# Side-chain recognition between a nanobody and a probable Fe(2+)-trafficking protein

The target was the probable Fe(2+)-trafficking protein of Stutzerimonas stutzeri.

Target sequence: MTRTVNCRKYNQELPGLERPPFPGQKGEDIYNNISRQAWDDWQKHQTMLINERRLNMMNAEDRKFLQGEMDKFFSGEDYAKAEGYVPPSE

Starting nanobody, numbered sequentially along the chain: QVQLQESGGGLVQPGGSLRLSCAASGFDIDYYFMYWVRQAPEKGLEWVSTILPDNGDAYYKDSVKGRFTVSRDNAKNTLYLQMNSLKPEDAAQYYCARVDHFDVGDDELQYRGQGTQVTVSS

Predicted complex (target, then binder):
Amino acid sequence: MTRTVNCRKYNQELPGLERPPFPGQKGEDIYNNISRQAWDDWQKHQTMLINERRLNMMNAEDRKFLQGEMDKFFSGEDYAKAEGYVPPSE
Amino acid sequence: QVQLQESGGGLVQPGGSLRLSCAASGFDIDYYFMYWVRQAPEKGLEWVSTILPDNGDAYYKDSVKGRFTVSRDNAKNTLYLQMNSLKPEDAAQYYCARVDHFDVGDDELQYRGQGTQVTVSS
């Protein structure tokens, strides 16, 4: 069974995750509103941020930084998402 | 109750190999970011590798890439770290840890075991 969501990042119906990626309210929000493709794209972006900024994931300030970047990445209000953007997924 | 128990450490010569295990109970390891970290004498905790929930993609500190491999067996709820080509600078107490993704509390990881010692004789 292929589950779909109305992906907040790409503003279209796309295959979703099989389950929340982590527990809690944020994990449920992603499960309901973020596609597998968007989650995978975030994982790649997260790795780039960790390497570029030399983040230490044992540091609370660095975790807070990544939390903020994840929220921005998945924002439903981003003009780049809404204005003429067509994901290359097709 | 969340518990983590590391094992598999020991004494090895430079160039040798060890496989560390981390048995988890009270939660499913494929549901969380799971970390391997290490602490050498007179140093703070150092990140070694991360395995992501769900798809199990893994990321490594640059100095261990190509030598260390993190993996998990979800049926046994156990995390592994295969360490090859060990060097004296890899000697440390190794911990596995569960990271709650949006926990912005202490700089220390909240859920980790007692650790297992890796010693590399020179």
């Amino acid at each position: 069974m292929t589950r779909t969501v109305n992906c907040r990042k790409y503003n279209q119906e796309l295959p979703g995750l099989e389950r929340p990626p982590f527990p809690g309210q944020k994990g449920e929000d992603i499960y309901n509103n973020i596609s597998r493709q968007a989650w995978d794209d975030w994982q790649k972006h997260q790795t780039m941020l960790i390497n570029e900024r030399r983040l230490n994931m044992m540091n609370a300030e660095d975790r807070k930084f990544l939390q903020g970047e994840m929220d921005k990445f998945f924002s439903g209000e981003d003009y780049a998402k809404a204005e003429g953007y067509v994901p290359p997924s097709e | 109750q969340v518990q983590l128990q590391e094992s598999g450490g020991g004494l090895v010569q430079p160039g040798g190999s060890l496989r560390l295990s981390c048995a988890a109970s009270g939660f499913d390891i494929d549901y969380y970011f799971m970390y391997w970290v290490r602490q050498a004498p007179e140093k703070g905790l150092e990140w070694v590798s991360t395995i992501l929930p769900d798809n199990g993609d893994a990321y490594y500190k640059d100095s261990v890439k190509g030598r260390f491999t993190v993996s998990r067996d979800n049926a046994k709820n156990t995390l592994y770290l295969q360490m090859n080509s060990l060097k004296p600078e890899d000697a440390a107490q190794y911990y596995c840890a569960r990271v709650d993704h949006f926990d912005v509390g202490d700089d220390e990881l909240q859920y980790r075991g007692q650790g297992t010692q890796v010693t590399v004789s020179s």

All structures and binding effects were computed rather than measured, and may be mistaken.

1. The first variant carried D54Y in CDR2, where the aspartate formed a salt bridge with target R36. With this substitution, predicted affinity rose. The tyrosine lay against target L17, R19, P21 and W39 and hydrogen-bonded to the backbone and side chain of target E18, while binder N55 gained a hydrogen bond to target W39. Ring packing combined with polar anchoring probably outweighed the lost ion pair. This variant became the template, the best design so far and the basis for further substitution.

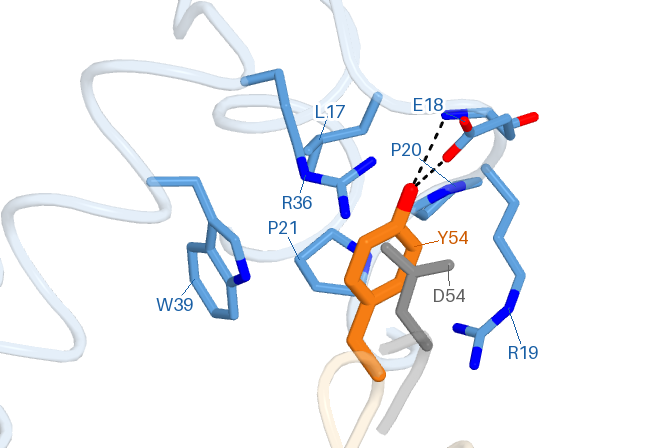
D54Y, with the old side chain gray, the new one orange, and target residues including E18, R36 and W39 blue. In every panel, a dashed line is a polar contact in that particular model; the text follows the consensus of the predictions, so the two can differ.

2. V104D replaced a CDR3 valine that only grazed target A60 and R63. When it was introduced into the template, modelled binding was essentially unchanged. The aspartate found no lasting partner, suggesting that neither residue contributed much, and valine was retained.

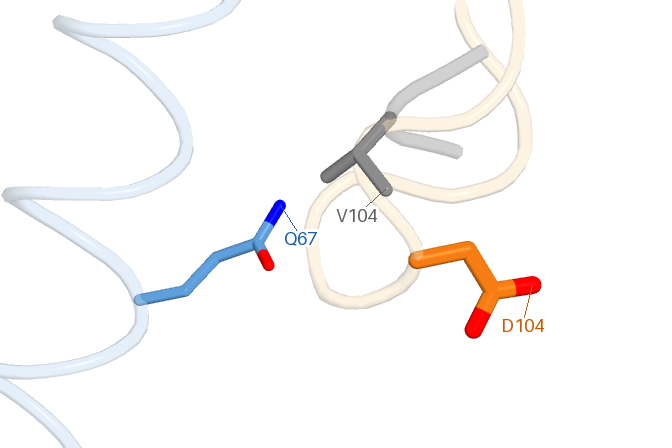
V104D beside target Q67, with the old binder laid onto the new pose.

3. Y32L exchanged a CDR1 tyrosine that rested against target P23. The computed expectation was weaker binding, and the template was kept. The variant could not be placed reliably on the target. Aromatic rings often stack well on proline, an interaction that leucine may have failed to reproduce.

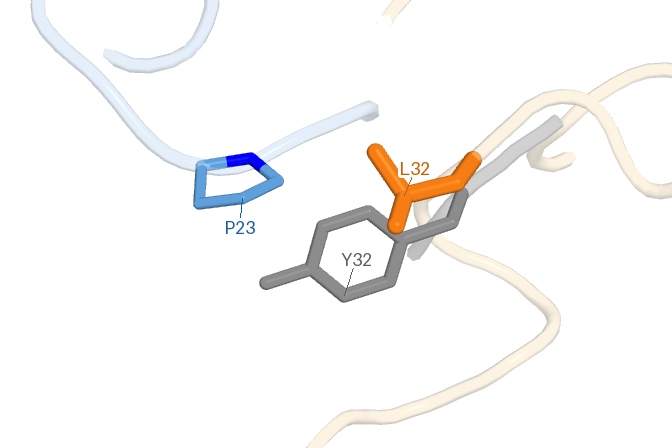
Y32L, shown with target P23.

4. D30W replaced a CDR1 aspartate that held target R19 through a salt bridge and a backbone hydrogen bond. It left the predicted hold looser than the template's and was dropped. Tryptophan made no persistent contact, binder Y31 lost its packing with target F22 and P23, and binder Y54 lost its bond to the target E18 backbone. Target R19 formed new polar contacts with binder D28 and Y31, apparently too little compensation.

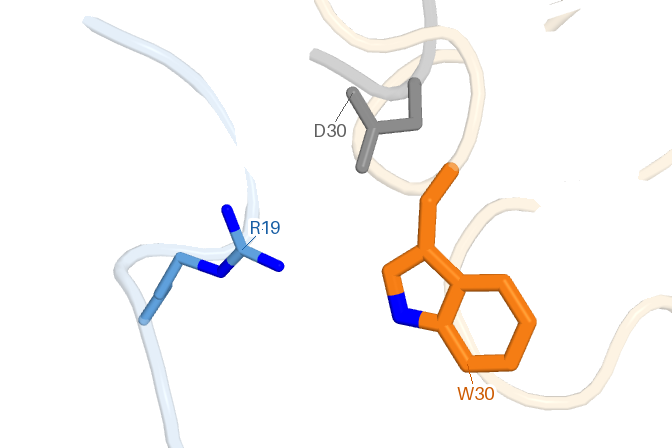
D30W, shown with target R19.

5. F102Y added a hydroxyl to a CDR3 ring seated among target F22, K26, Q67 and M70. Predicted affinity held steady, so the template stood. Tyrosine kept these contacts except that with K26, and binder H101 gained packing against target R63. The small changes may have offset each other.

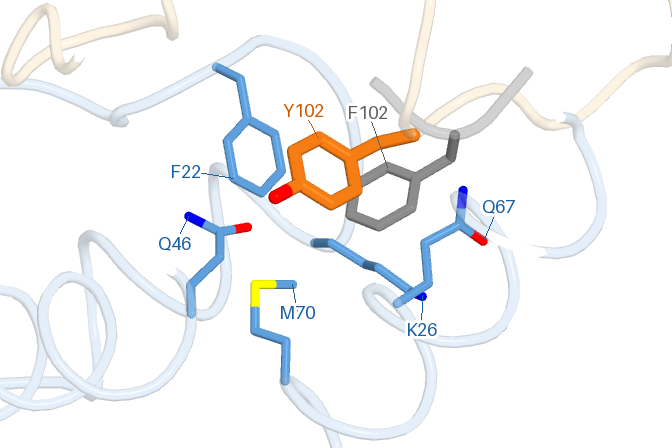
F102Y among target F22, K26, Q46, Q67 and M70.

6. F33W enlarged a CDR1 ring that lay against target M57. Its introduction improved modelled binding, and the variant became the template. The tryptophan only brushed M57, while binder H101 gained contact with target R63. That contact had also appeared with F102Y without benefit, so the contacts did not readily explain the gain.

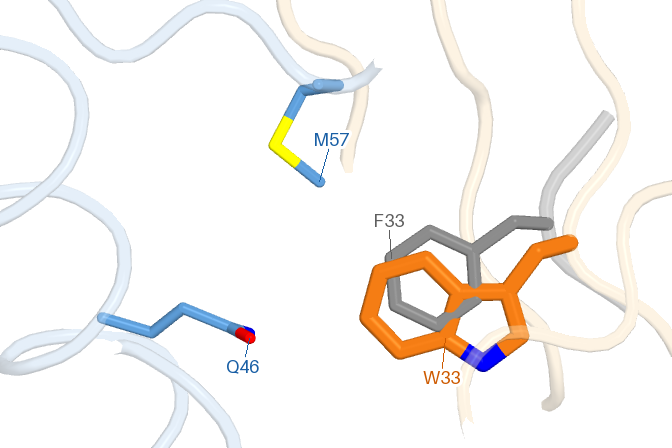
F33W, shown with target Q46 and M57.

7. D30N removed the charge from the aspartate paired with target R19 while nearly preserving its shape. Binding was expected to be far weaker, and aspartate stayed. No dependable bound arrangement emerged. Together with D30W, the result suggested a need for negative charge opposite the arginine, although it was unclear why the subtler change cost more.

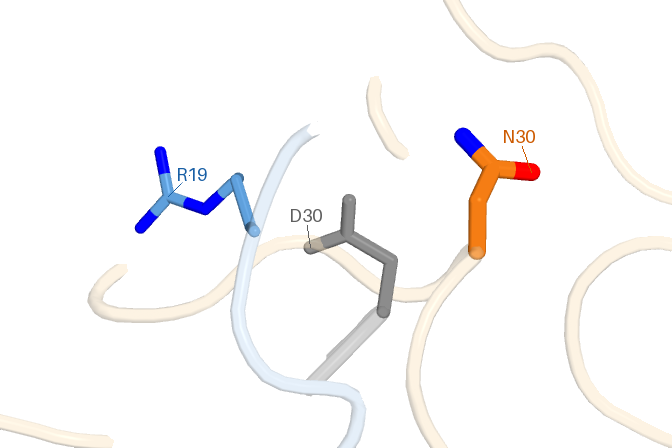
D30N, shown with target R19.

8. Y54F deleted the hydroxyl from the tyrosine that hydrogen-bonded to target E18. It left the computed grip looser, and tyrosine was retained. Phenylalanine still lay against target L17, E18, R19, P21 and W39, but without the hydrogen bonds. Binder W47 also lost contact with target N56, and binder N55 lost a bond to target D40. The hydroxyl appeared to supply anchoring that packing alone could not.

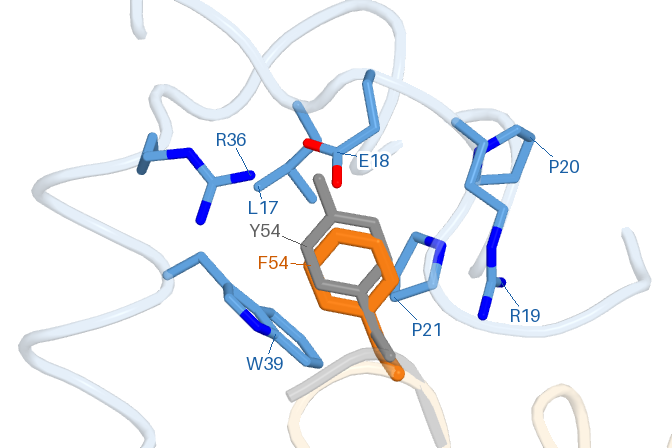
Y54F among target residues including E18, R19, P21 and W39.

9. Y32V put a small branched side chain in place of the tyrosine against target P23. Predicted affinity fell, and the variant was set aside. Valine had no stable contact with the target. Since leucine had also fared worse, hydrophobicity alone seemed a poor replacement for the ring's reach and flat face.

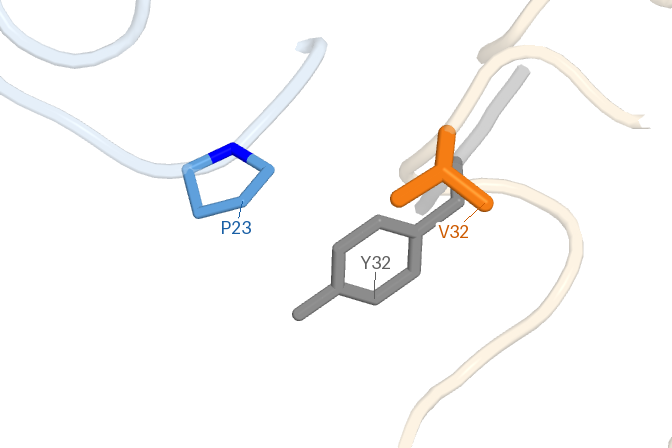
Y32V, shown with target P23.

10. P53A altered a CDR2 proline in slight contact with target P21 and F22. On its introduction, modelled binding weakened, so proline remained. Alanine skimmed only P21, and binder W47 and H101 lost their respective contacts with target N56 and R63. These wider losses suggested that the rigid proline helped to position the binder.

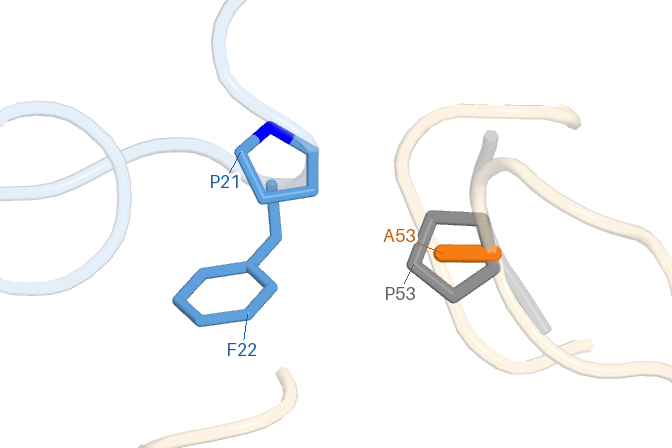
P53A beside target P21 and F22.

11. V99I lengthened a CDR3 valine that had no sustained target contact. The prediction was stronger binding, and the substitution entered the template. Isoleucine just reached target R63, while binder Y35 lost its packing against target M58. The contacts did not account for the gain, though the added bulk may have supported the loop.

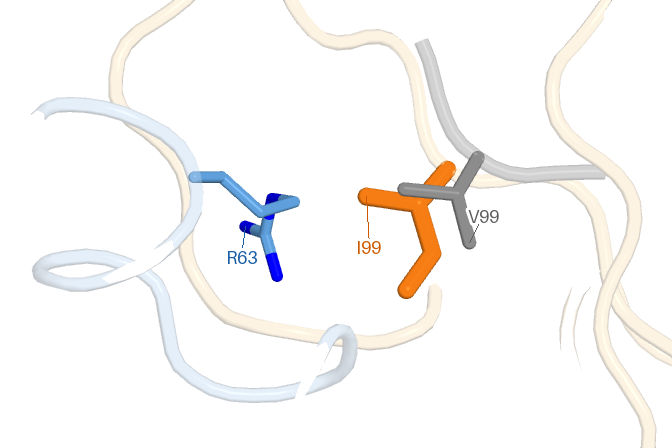
V99I, shown with target R63.

12. Y54H replaced the tyrosine that, in this template, contacted target L17, R19, P21, R36 and W39 and hydrogen-bonded to R36 and the E18 backbone. It left the predicted hold far looser and was rejected. The modelled placement was too uncertain to assign contacts. The smaller, more polar ring probably could neither cover the same surface nor reach the same partners.

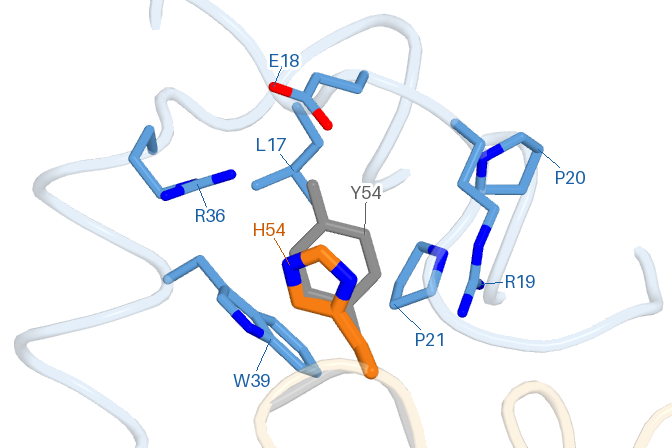
Y54H laid onto the earlier design's pose, with target residues including E18, R36 and W39.

13. P53T changed the proline, by then packed against target F22, to threonine. With this modification, computed affinity declined, and the template was unchanged. Threonine hydrogen-bonded to the backbone of target P21, and binder W33 gained contact with target R63. As with alanine, losing proline's shape and backbone constraint was a plausible cost, one that the new contacts did not repay.

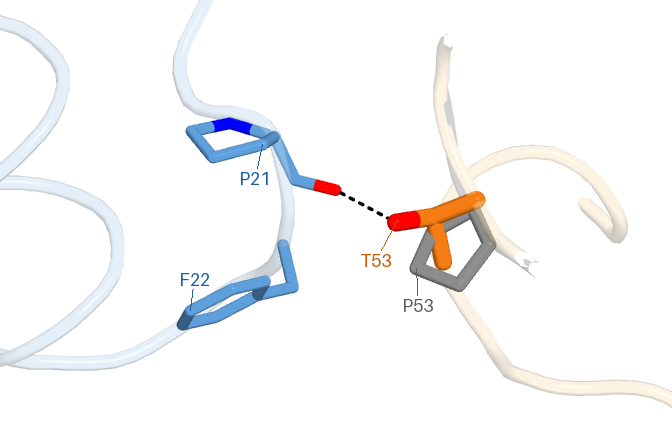
P53T beside target P21 and F22.

14. Y54W placed a larger ring where tyrosine bonded to target E18 and R36. When it was introduced, predicted binding weakened greatly, and it was not kept. Tryptophan contacted target L17, P21 and W39 but bonded instead to the P21 backbone. Binder D30 lost its backbone bond to target R19, and binder W47 parted from target N56 and M57. Despite new contacts from binder W33, Y35 and D57, the indole seemed to shift the interface unfavorably.

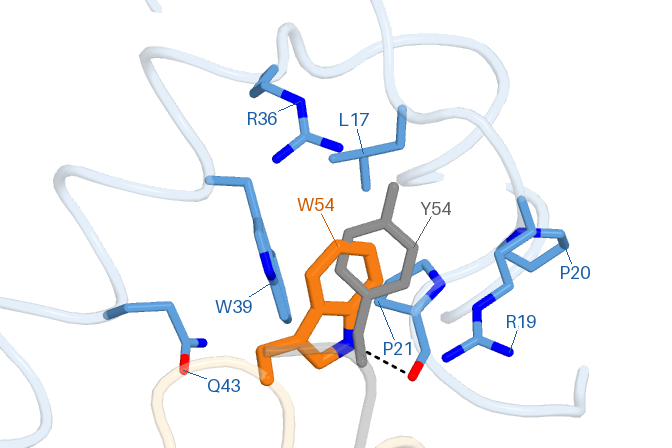
Y54W among target residues including L17, P21, R36 and W39.

15. Y54S kept a hydroxyl but removed the ring that lay against target L17, R19, P21, R36 and W39. Much weaker binding was expected, and tyrosine again stayed. Serine bonded to the target P21 backbone without replacing that packing. Binder D30, P53 and N55 lost interactions with target R19, F22 and W39, respectively. A hydroxyl apparently served well here only at the tip of a ring.

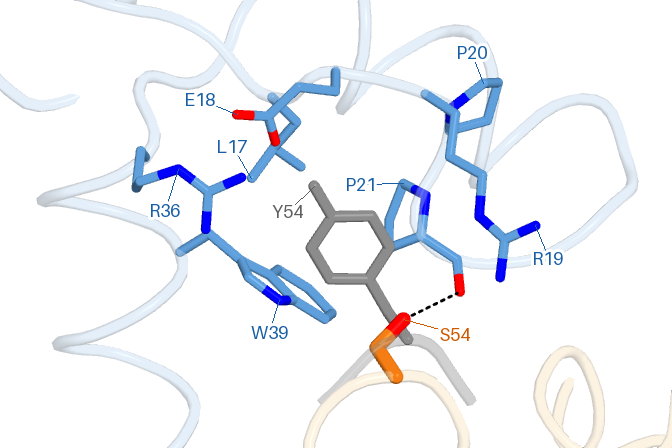
Y54S among target residues including R19, P21 and W39.

16. D57E extended a CDR2 aspartate that lightly touched target Q43. It left the modelled hold as it was and was not carried forward. Glutamate made the same marginal contact, consistent with a peripheral position indifferent to the extra length.

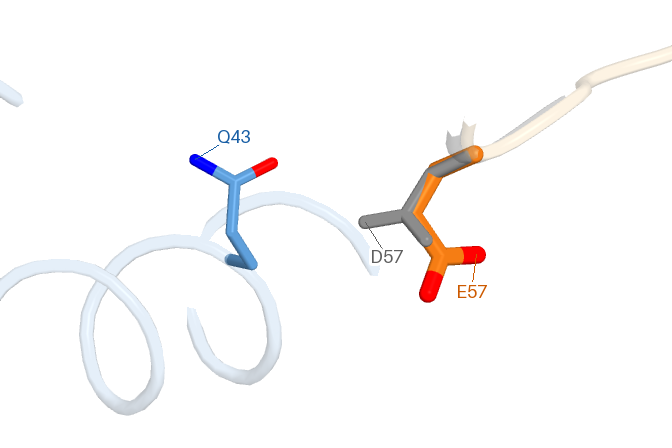
D57E, shown with target Q43.

17. Y31W enlarged a CDR1 aromatic residue lying across target R19, F22 and P23. Through this substitution, predicted affinity rose, and the variant became the template. Tryptophan preserved those contacts and added target P20, probably because its broader face covered more of the proline-rich loop.

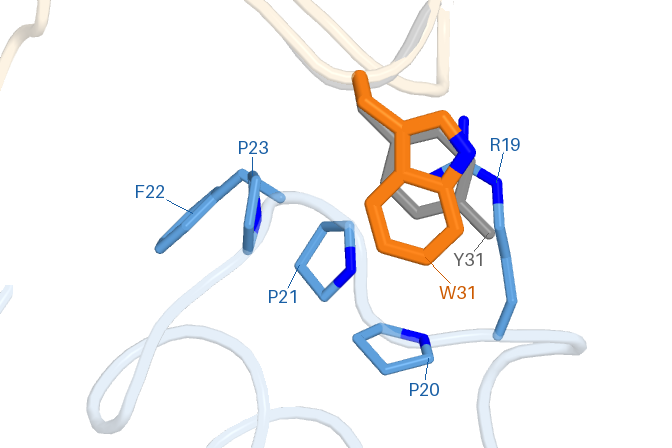
Y31W beside target R19, P20, P21, F22 and P23.

The best design overall combined Y31W, F33W, D54Y and V99I, and was predicted to bind far better than the starting nanobody, with a confidently modelled interface.

Final sequence: QVQLQESGGGLVQPGGSLRLSCAASGFDIDWYWMYWVRQAPEKGLEWVSTILPYNGDAYYKDSVKGRFTVSRDNAKNTLYLQMNSLKPEDAAQYYCARIDHFDVGDDELQYRGQGTQVTVSS

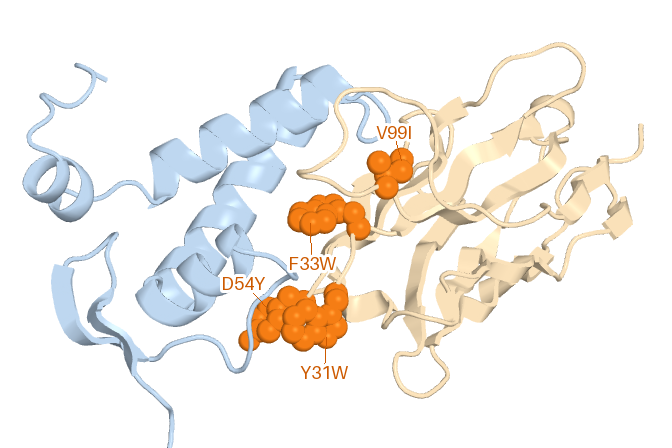
The final complex, with the target pale blue, the binder pale orange and the side chains that differ from the start as orange spheres.

The predictions favored a binder that covered the target's L17–P23 loop with rings and secured it with polar contacts. On the binder, this meant aspartate at 30 opposite target R19, tryptophan at 31, tyrosine at 32, proline at 53, and tyrosine at 54, where both ring and hydroxyl appeared to matter. Tryptophan at 33 and isoleucine at 99 were also preferred, for less evident reasons.

Binder position 102 accepted phenylalanine or tyrosine against target F22, Q67 and M70. Binder Y35, V37, L45, W47 and T50 offered a largely nonpolar surface to target M57 and M58, binder Y59 bonded to target T47, and binder D62 paired with target R54, although these positions were not varied. The changes to avoid, by prediction, were removing the charge at binder position 30, placing an aliphatic residue at 32, giving up proline at 53, and altering the ring or hydroxyl of tyrosine at 54.